# Fitting a minibinder to the helical face of a tetratricopeptide repeat protein

The surface this binder covers is mostly helical. Arginines and a tyrosine sit side by side on it, with a glutamate nearby and a cluster of histidines, asparagine and tryptophan to one side. It belongs to a tetratricopeptide repeat protein from Pseudomonadota.

Target sequence: MALDPAQLGQAIAYLERGDWRAAHEIVQKDENSALACWAHGIVHLMEGDLSNARYWYREAGRPFPSDPSVNAELGALRAAARDQ

The starting binder, 93 residues long: SEKELVEEAIKLLKLMAAETKSEDDKKALEETVKLIEAGGKNGHDALLAAAKNNEFNQVVDRVAEEFAGDPKQAAVVQEFEKIQNAVLKKYAH

Backbone model:
């Protein structure tokens, strides 16, 4: 089922605190929306699982960074989420 | 079907190899096509192995960046990436 903006904001807040496990519990509920998939990809960047990170970046329609920075990706995601 | 995914993947990889400018990346794409074709009935397994391989995915990422400025070229890579995810779907978390 699709995350609403408050749920997406919670996932982003968990990622901003480094708690990728809590963020994963939220984003795994929405396998289809672009922002949820992007957040899901960042979960796996933070975890260090590049294969899963690439999978979810592709589902999100986002280019996978050649030199991944979790903080840069989180900043971009937070900005995109505000525009919703 | 798996057969249709493999056939389309080969087509798209050949298009990428034909137009990418890096000789090393062109060679990596061509070698991957050879591995998938050599698999015969097991071509889907070869495609799955490539989809999990980090060095191969780095080639795809470079080609995606190279092709981003031309919508026709970008579509080729995007369709190939969709096939990668289709074969990886049951392993995603």
């Amino acid at each position: 089922m699709a995350l609403d903006p408050a749920q997406l904001g919670q996932a982003i807040a968990y990622l901003e605190r480094g708690d990728w496990r809590a963020a994963h519990e939220i984003v795994q509920k929405d396998e289809n929306s672009a922002l949820a998939c992007w957040a899901h990809g960042i979960v796996h960047l933070m975890e260090g699982d590049l294969s899963n990170a690439r999978y979810w970046y592709r589902e999100a329609g986002r280019p996978f960074p050649s030199d991944p920075s979790v903080n840069a990706e989180l900043g971009a995601l937070r900005a995109a989420a505000r525009d919703q | 079907s798996e057969k249709e995914l493999v056939e389309e993947a080969i087509k798209l990889l050949k298009l990428m190899a034909a137009e990418t400018k890096s000789e090393d990346d062109k060679k990596a794409l061509e070698e991957t096509v050879k591995l998938i074709e050599a698999g015969g009935k097991n071509g889907h397994d070869a495609l799955l192995a490539a989809a999990k391989n980090n060095e191969f995915n780095q080639v795809v990422d470079r080609v995606a960046e190279e092709f981003a400025g031309d919508p026709k070229q970008a579509a080729v890579v995007q369709e190939f990436e969709k096939i990668q995810n289709a074969v990886l779907k049951k392993y995603a978390h």

All structures and binding effects here are model predictions, and none is an experimental finding.

The binder's fourth helix faces the target's Arg54 and Arg58, its fifth runs past Arg58, Tyr55 and Glu59, and its tail reaches the histidine cluster. Each mutant adds one substitution to the running best and is compared with it.

## The tail

The first mutant changes histidine 93 to threonine. This terminal histidine rests against the target's Asn52, while its backbone hydrogen bonds to His40, His44, Asn52 and Trp56. Carrying threonine, the binder is predicted to form a stronger interaction than the starting design, and it becomes the running best.

The backbone now bonds to the target's His24, His40 and Asn52, and the side chain also bonds to Asn52. Elsewhere, binder Gln84 gains a close contact with the target's Arg58, and binder Asn85 a hydrogen bond to it. A small hydroxyl-bearing residue probably suits this polar spot better than a ring.

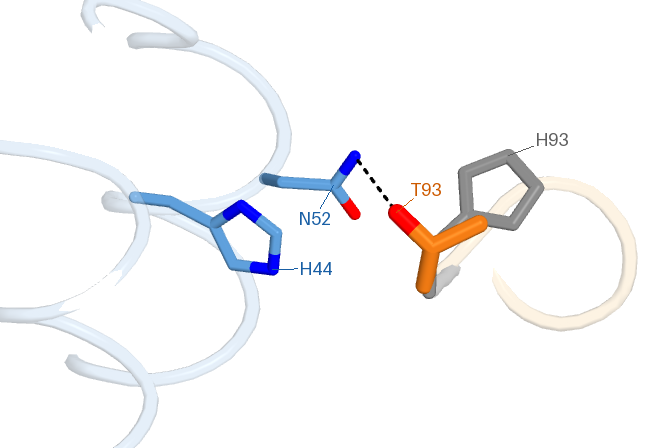
Histidine 93 to threonine near the target's His44 and Asn52, with the old side chain gray, the new one orange and target residues blue. In every panel, a dashed line is a polar contact in that particular model; the text counts only contacts that most of the models share.

## The third and fourth helices

Alanine 51 to tyrosine alters a third-helix residue that only grazes the target's Ser51. The substitution likely leaves complex formation about the same, and the running best stands. The tyrosine finds no lasting partner, and binder Gln84 loses its hydrogen bond to the target's Arg58. This position seems too peripheral for a ring to help.

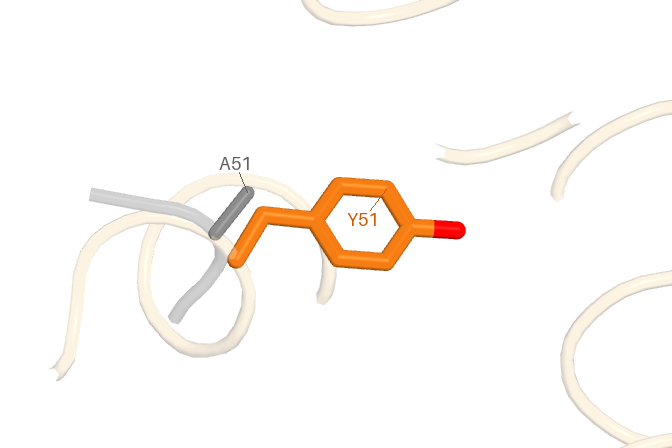
Alanine 51 to tyrosine, with no target residue close enough to draw.

On the fourth helix, asparagine 57 to tryptophan replaces a residue that lies against the target's Arg54 and hydrogen bonds to Arg58. If it is introduced, the predicted verdict for binding is severe impairment. Tryptophan still touches Arg54, but both it and binder Gln84 lose hold of Arg58, although binder Ala92 gains contact with the target's Trp56. The arginines probably need a compact oxygen-bearing partner here.

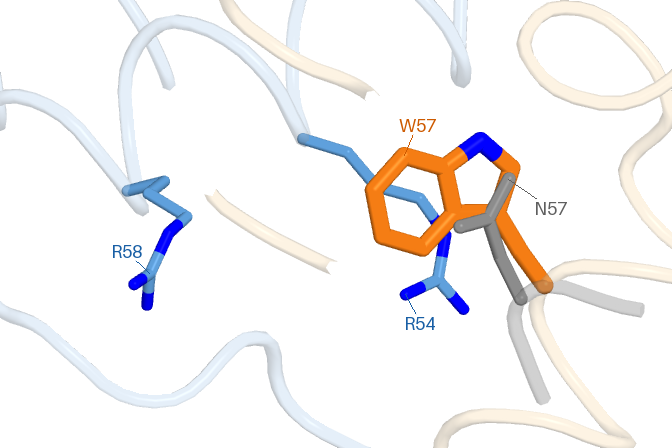
Asparagine 57 to tryptophan beside the target's Arg54 and Arg58.

Alanine 51 to proline returns to the position that skims the target's Ser51. With proline, the modelled interaction is far weaker than that of the running best, and the binder cannot be placed reliably. Since tyrosine is tolerated here, the likely culprit is the backbone: proline lacks the amide hydrogen a helix relies on.

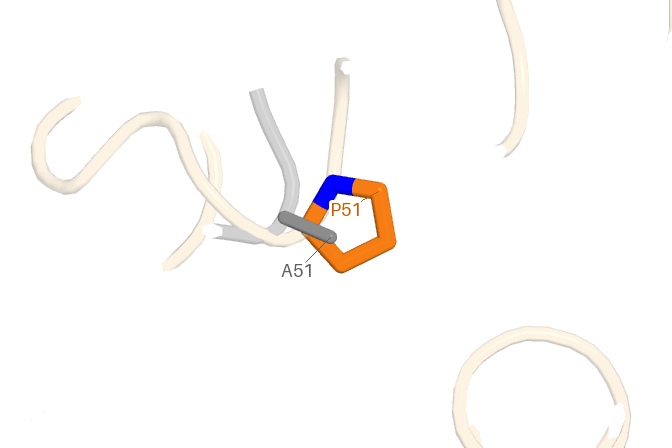
Alanine 51 to proline, with no target residue within drawing range.

## Around the target's Tyr55 and Arg58

Asparagine 85 to aspartate alters a well-connected fifth-helix residue. Asn85 lies against the target's Tyr55 and Arg58, and hydrogen bonds to Arg58, Glu59 and the backbone of Tyr55. Aspartate likely disfavors complex formation heavily, and no trustworthy binding arrangement emerges. It keeps asparagine's shape but cannot donate hydrogen bonds, and it would put a negative charge beside Glu59.

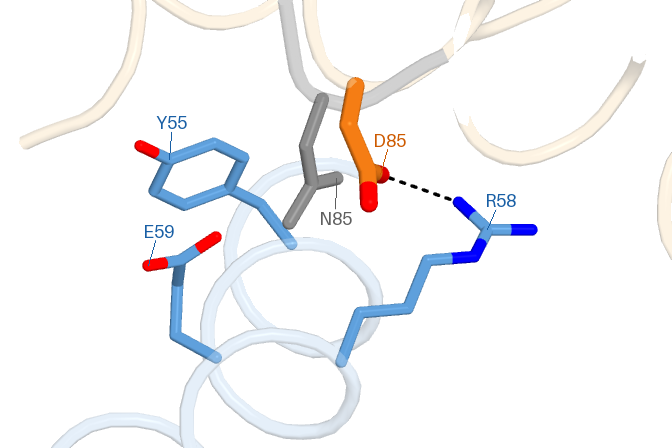
Asparagine 85 to aspartate among the target's Tyr55, Arg58 and Glu59.

Asparagine 85 to lysine puts the opposite charge into the same network with the target's Tyr55, Arg58 and Glu59. The predicted verdict is severe impairment, and the binder's placement is again uncertain. Lysine could pair with Glu59, but it is long, cannot accept a hydrogen bond and may repel Arg58.

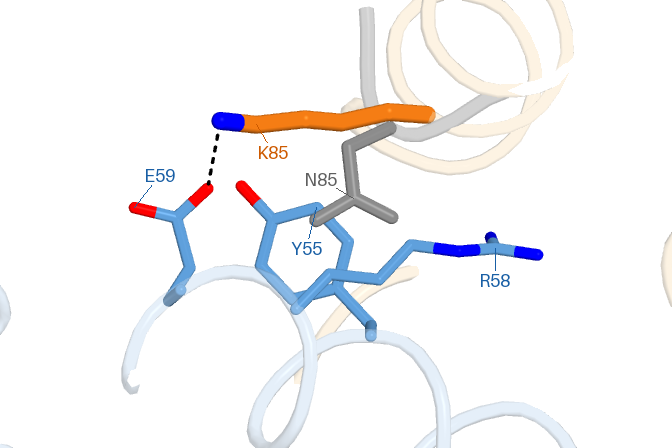
Asparagine 85 to lysine, shown with the target's Tyr55, Arg58 and Glu59.

Glutamine 58 to tyrosine enlarges a fourth-helix residue that just brushes the target's Arg54. This binder is predicted to hold the target far more weakly than the running best does. The ring settles against Arg54, but binder Asn54 loses its hydrogen bond to that arginine, and binder Asn85 its bond to the target's Arg58. The added bulk may disturb polar contacts worth more than the new packing.

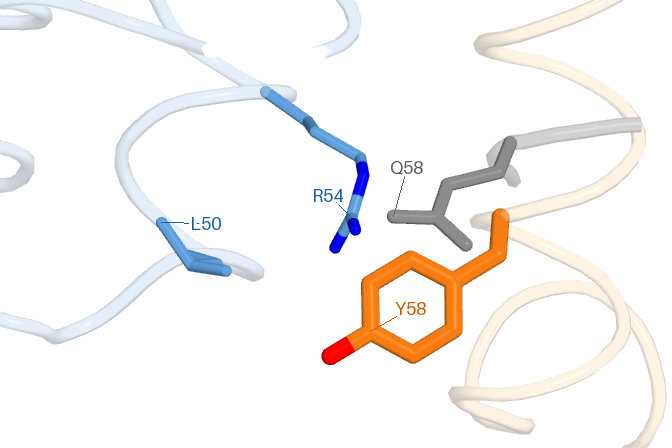
Glutamine 58 to tyrosine near the target's Leu50 and Arg54.

Asparagine 85 to tyrosine puts a ring where the amide meets the target's Tyr55, Arg58 and Glu59. It likely works strongly against complex formation. Tyrosine touches Tyr55 and Arg58 and bonds to Glu59, but the bonds to Arg58 and the Tyr55 backbone disappear.

Binder Asn54, Asn57 and Gln84 also lose their hydrogen bonds to the arginines, while binder Lys52, Asn54 and Lys89 pick up contacts with the target's Ser51, Leu50 and Tyr55, respectively. The ring appears to shift the whole interface.

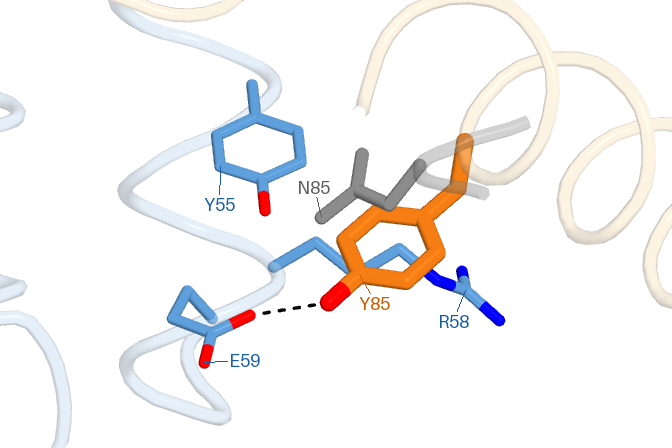
Asparagine 85 to tyrosine alongside the target's Tyr55, Arg58 and Glu59.

In the tail, alanine 92 to tryptophan replaces a methyl group resting on the target's Tyr55. With this substitution, the computed verdict is a large impairment. Tryptophan touches the same tyrosine, so the contacts do not explain the loss, though crowding is possible.

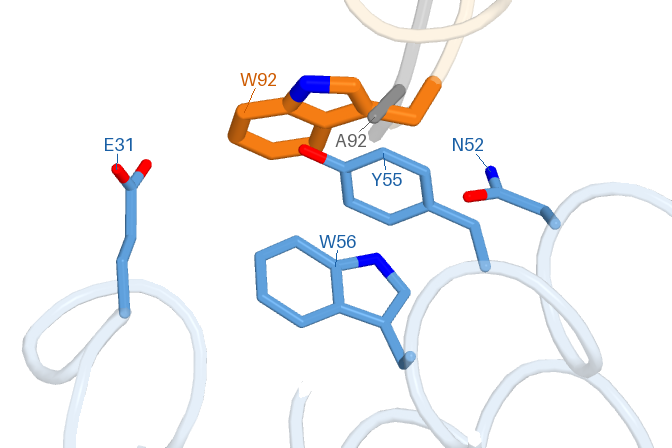
Alanine 92 to tryptophan, with the target's Glu31, Asn52, Tyr55 and Trp56.

Asparagine 57 to valine puts a nonpolar side chain where the amide touches the target's Arg54 and bonds to Arg58. Carrying valine, the binder forms a weaker predicted interaction than the running best. Contact with Arg54 survives, but the Arg58 bond goes, as does binder Asn54's bond to Arg54. Like tryptophan, valine has no oxygen to offer, which suggests that small size alone is insufficient.

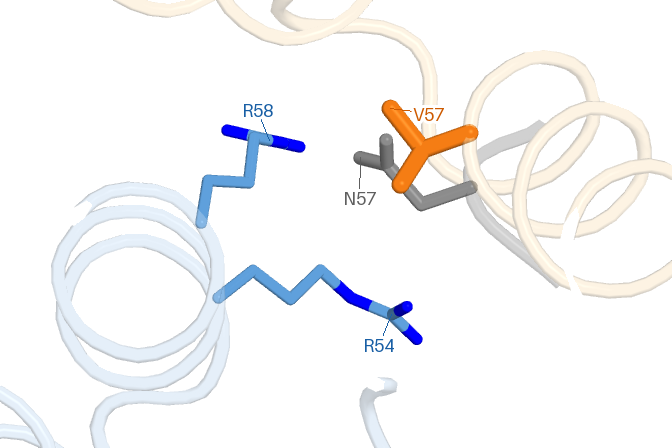
Asparagine 57 to valine next to the target's Arg54 and Arg58.

Leucine 88 to isoleucine reshapes a fifth-helix residue that leans on the target's Tyr55. The swap likely disfavors complex formation. Isoleucine still meets Tyr55, and binder Asp61 and Glu81 gain salt bridges to the target's Arg58. However, binder Gln84 no longer lies against that arginine, and binder Asn85 loses its bond to it. Branching nearer the backbone may unsettle the fit more than the salt bridges repay.

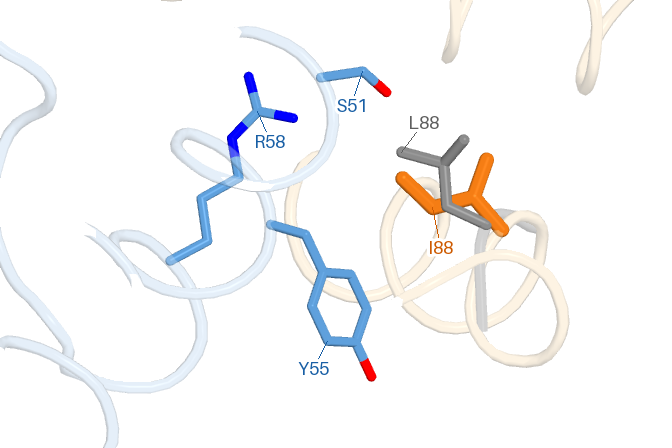
Leucine 88 to isoleucine near the target's Ser51, Tyr55 and Arg58.

Asparagine 85 to leucine keeps roughly the size of the residue bonded to the target's Tyr55, Arg58 and Glu59, but removes its polarity. If it is introduced, binding is expected to suffer badly. No dependable complex is modelled, probably because leucine leaves the surrounding polar groups without a partner.

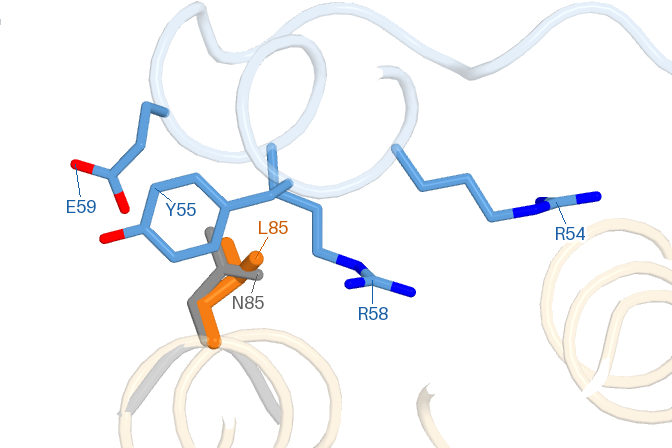
Asparagine 85 to leucine, with the mutant laid onto the earlier design's pose beside the target's Arg54, Tyr55, Arg58 and Glu59.

## Along the arginine patch

Asparagine 54 to methionine changes a fourth-helix residue that hydrogen bonds to the target's Arg54. The resulting interaction is predicted to be weaker than that of the running best. Methionine gives up the arginine and touches the target's Leu50 instead. That hydrophobic contact apparently does not make up for the hydrogen bond.

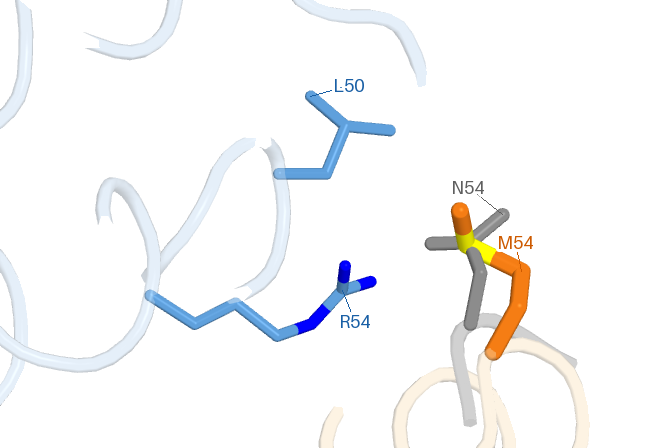
Asparagine 54 to methionine near the target's Leu50 and Arg54.

Asparagine 57 to aspartate adds a charge to the residue that touches the target's Arg54 and bonds to Arg58. It likely favors complex formation, and this mutant, which retains Thr93, becomes the running best.

Aspartate stays against Arg54 and forms salt bridges with both arginines. It probably supplies what tryptophan and valine lack, a compact set of acceptor oxygens, with a complementary charge as well. The same swap has the opposite predicted effect at position 85, where the target's Glu59 is a neighbor.

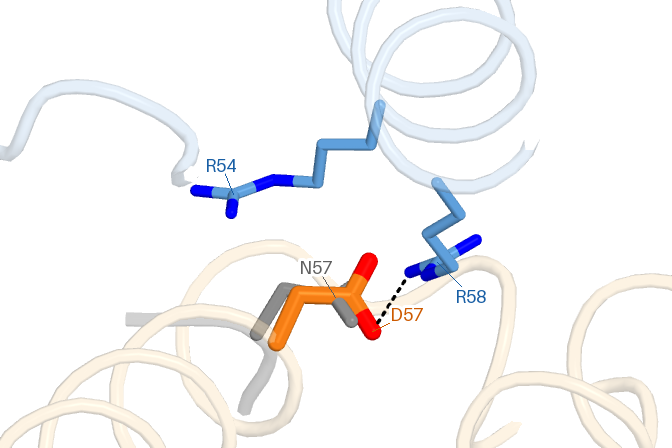
Asparagine 57 to aspartate beside the target's Arg54 and Arg58.

Glutamine 84 to leucine replaces a fifth-helix residue that both lies along the target's Arg58 and hydrogen bonds to it. The predicted verdict for binding is impairment. Leucine keeps the packing but cannot make the bond, and binder Asn85 loses its own bond to Arg58. Glutamine may help hold the arginine where its neighbor can reach it.

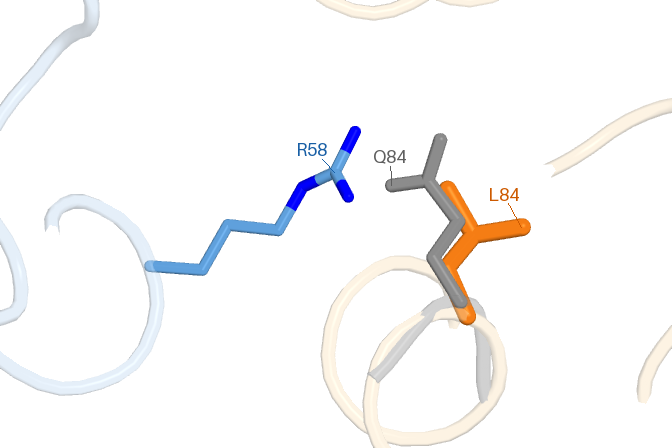
Glutamine 84 to leucine against the target's Arg58.

Asparagine 85 to serine shortens the link to the target's Tyr55, Arg58 and Glu59 while keeping it polar. Carrying serine, the binder is expected to interact far more weakly than the running best, and its position on the target is unresolved. A short hydroxyl probably cannot span the partners that the amide reaches.

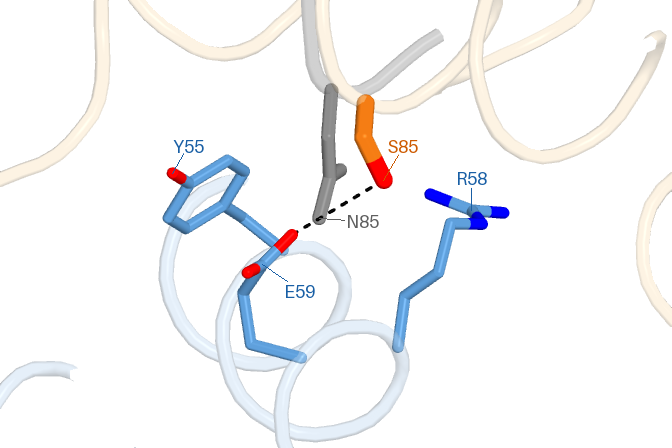
Asparagine 85 to serine, drawn with the target's Tyr55, Arg58 and Glu59.

Aspartate 61 to tyrosine changes a fourth-helix residue that forms a salt bridge with the target's Arg54. It likely disfavors complex formation by a wide margin. The ring contacts the target's Phe64, in a loop, and the salt bridge is gone. Charge pairing seems to matter much more here than aromatic contact.

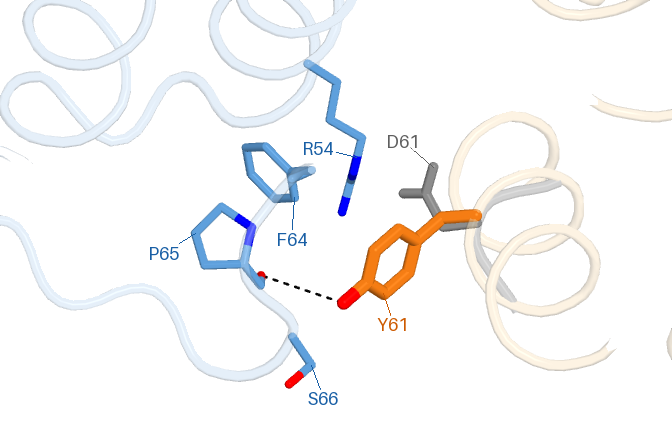
Aspartate 61 to tyrosine, with the old binder laid onto the new pose near the target's Arg54, Phe64, Pro65 and Ser66.

Glutamate 81 to tyrosine changes a fifth-helix residue that lies against the target's Arg58. If it is introduced, the predicted verdict is improvement, and it joins Thr93 and Asp57 in the running best.

Tyrosine touches the same arginine, so the contacts alone do not explain the gain. The glutamate has no salt bridge to lose in the preceding design, and a flat ring may offer the arginine broader packing or a cation–π interaction.

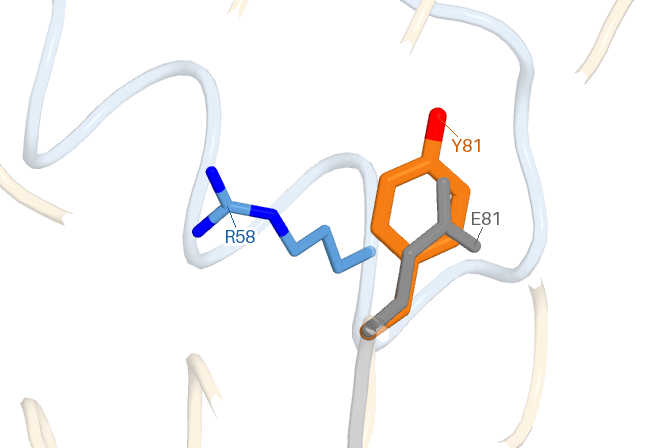
Glutamate 81 to tyrosine against the target's Arg58.

Asparagine 85 to tryptophan brings the largest side chain to the junction of the target's Tyr55, Arg58 and Glu59. The modelled interaction is far weaker than that of the running best. The binder adopts a different pose, in which tryptophan makes no consistent contact with the target. Presumably the ring can neither fit the site nor reproduce the amide's bonds.

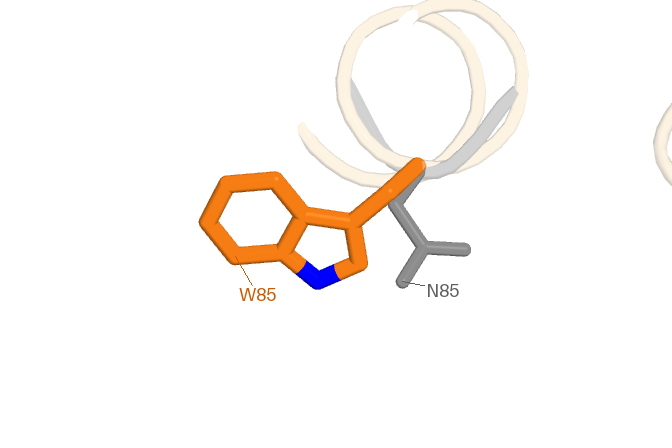
Asparagine 85 to tryptophan, with the old binder laid onto the new pose and no target residue close enough to draw.

## What this surface asks of a binder

The best design combines histidine 93 to threonine, asparagine 57 to aspartate and glutamate 81 to tyrosine. It is predicted to bind far better than the starting design, with a confidently modelled interface.

Its sequence: SEKELVEEAIKLLKLMAAETKSEDDKKALEETVKLIEAGGKNGHDALLAAAKNNEFDQVVDRVAEEFAGDPKQAAVVQEFYKIQNAVLKKYAT

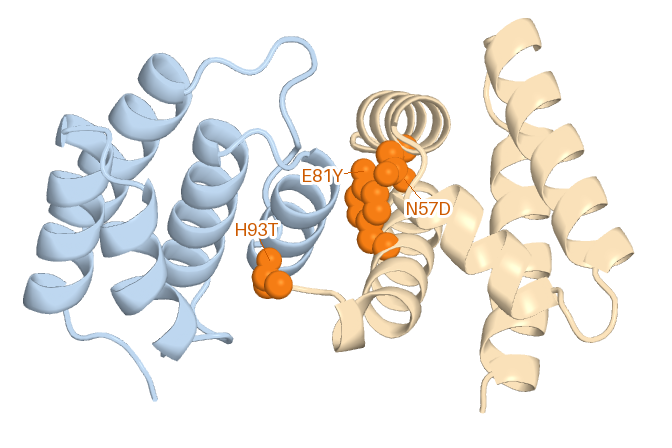
The whole final complex, with the target pale blue, the binder pale orange and the side chains that differ from the start as orange spheres.

The predictions favor compact, oxygen-bearing partners for the target's arginines: binder Asn54 and Asp61 for Arg54, Gln84 for Arg58, and Asp57 for both. Binder Tyr81 adds a ring against Arg58. At the center they favor binder Asn85, whose neutral amide can donate to the target's Glu59 and Tyr55 backbone while accepting from Arg58. Every replacement tried there is predicted to be far worse.

Against the target's Tyr55, the models prefer binder Leu88 to isoleucine and Ala92 to tryptophan. At the tail they favor Thr93, whose side chain bonds to the target's Asn52 and whose backbone, in the final complex, reaches His24, His40, His44 and Asn52.

They argue against proline at binder position 51, large rings at 57, 58, 61, 85 and 92, and trading a hydrogen bond or salt bridge to either arginine for nonpolar contact.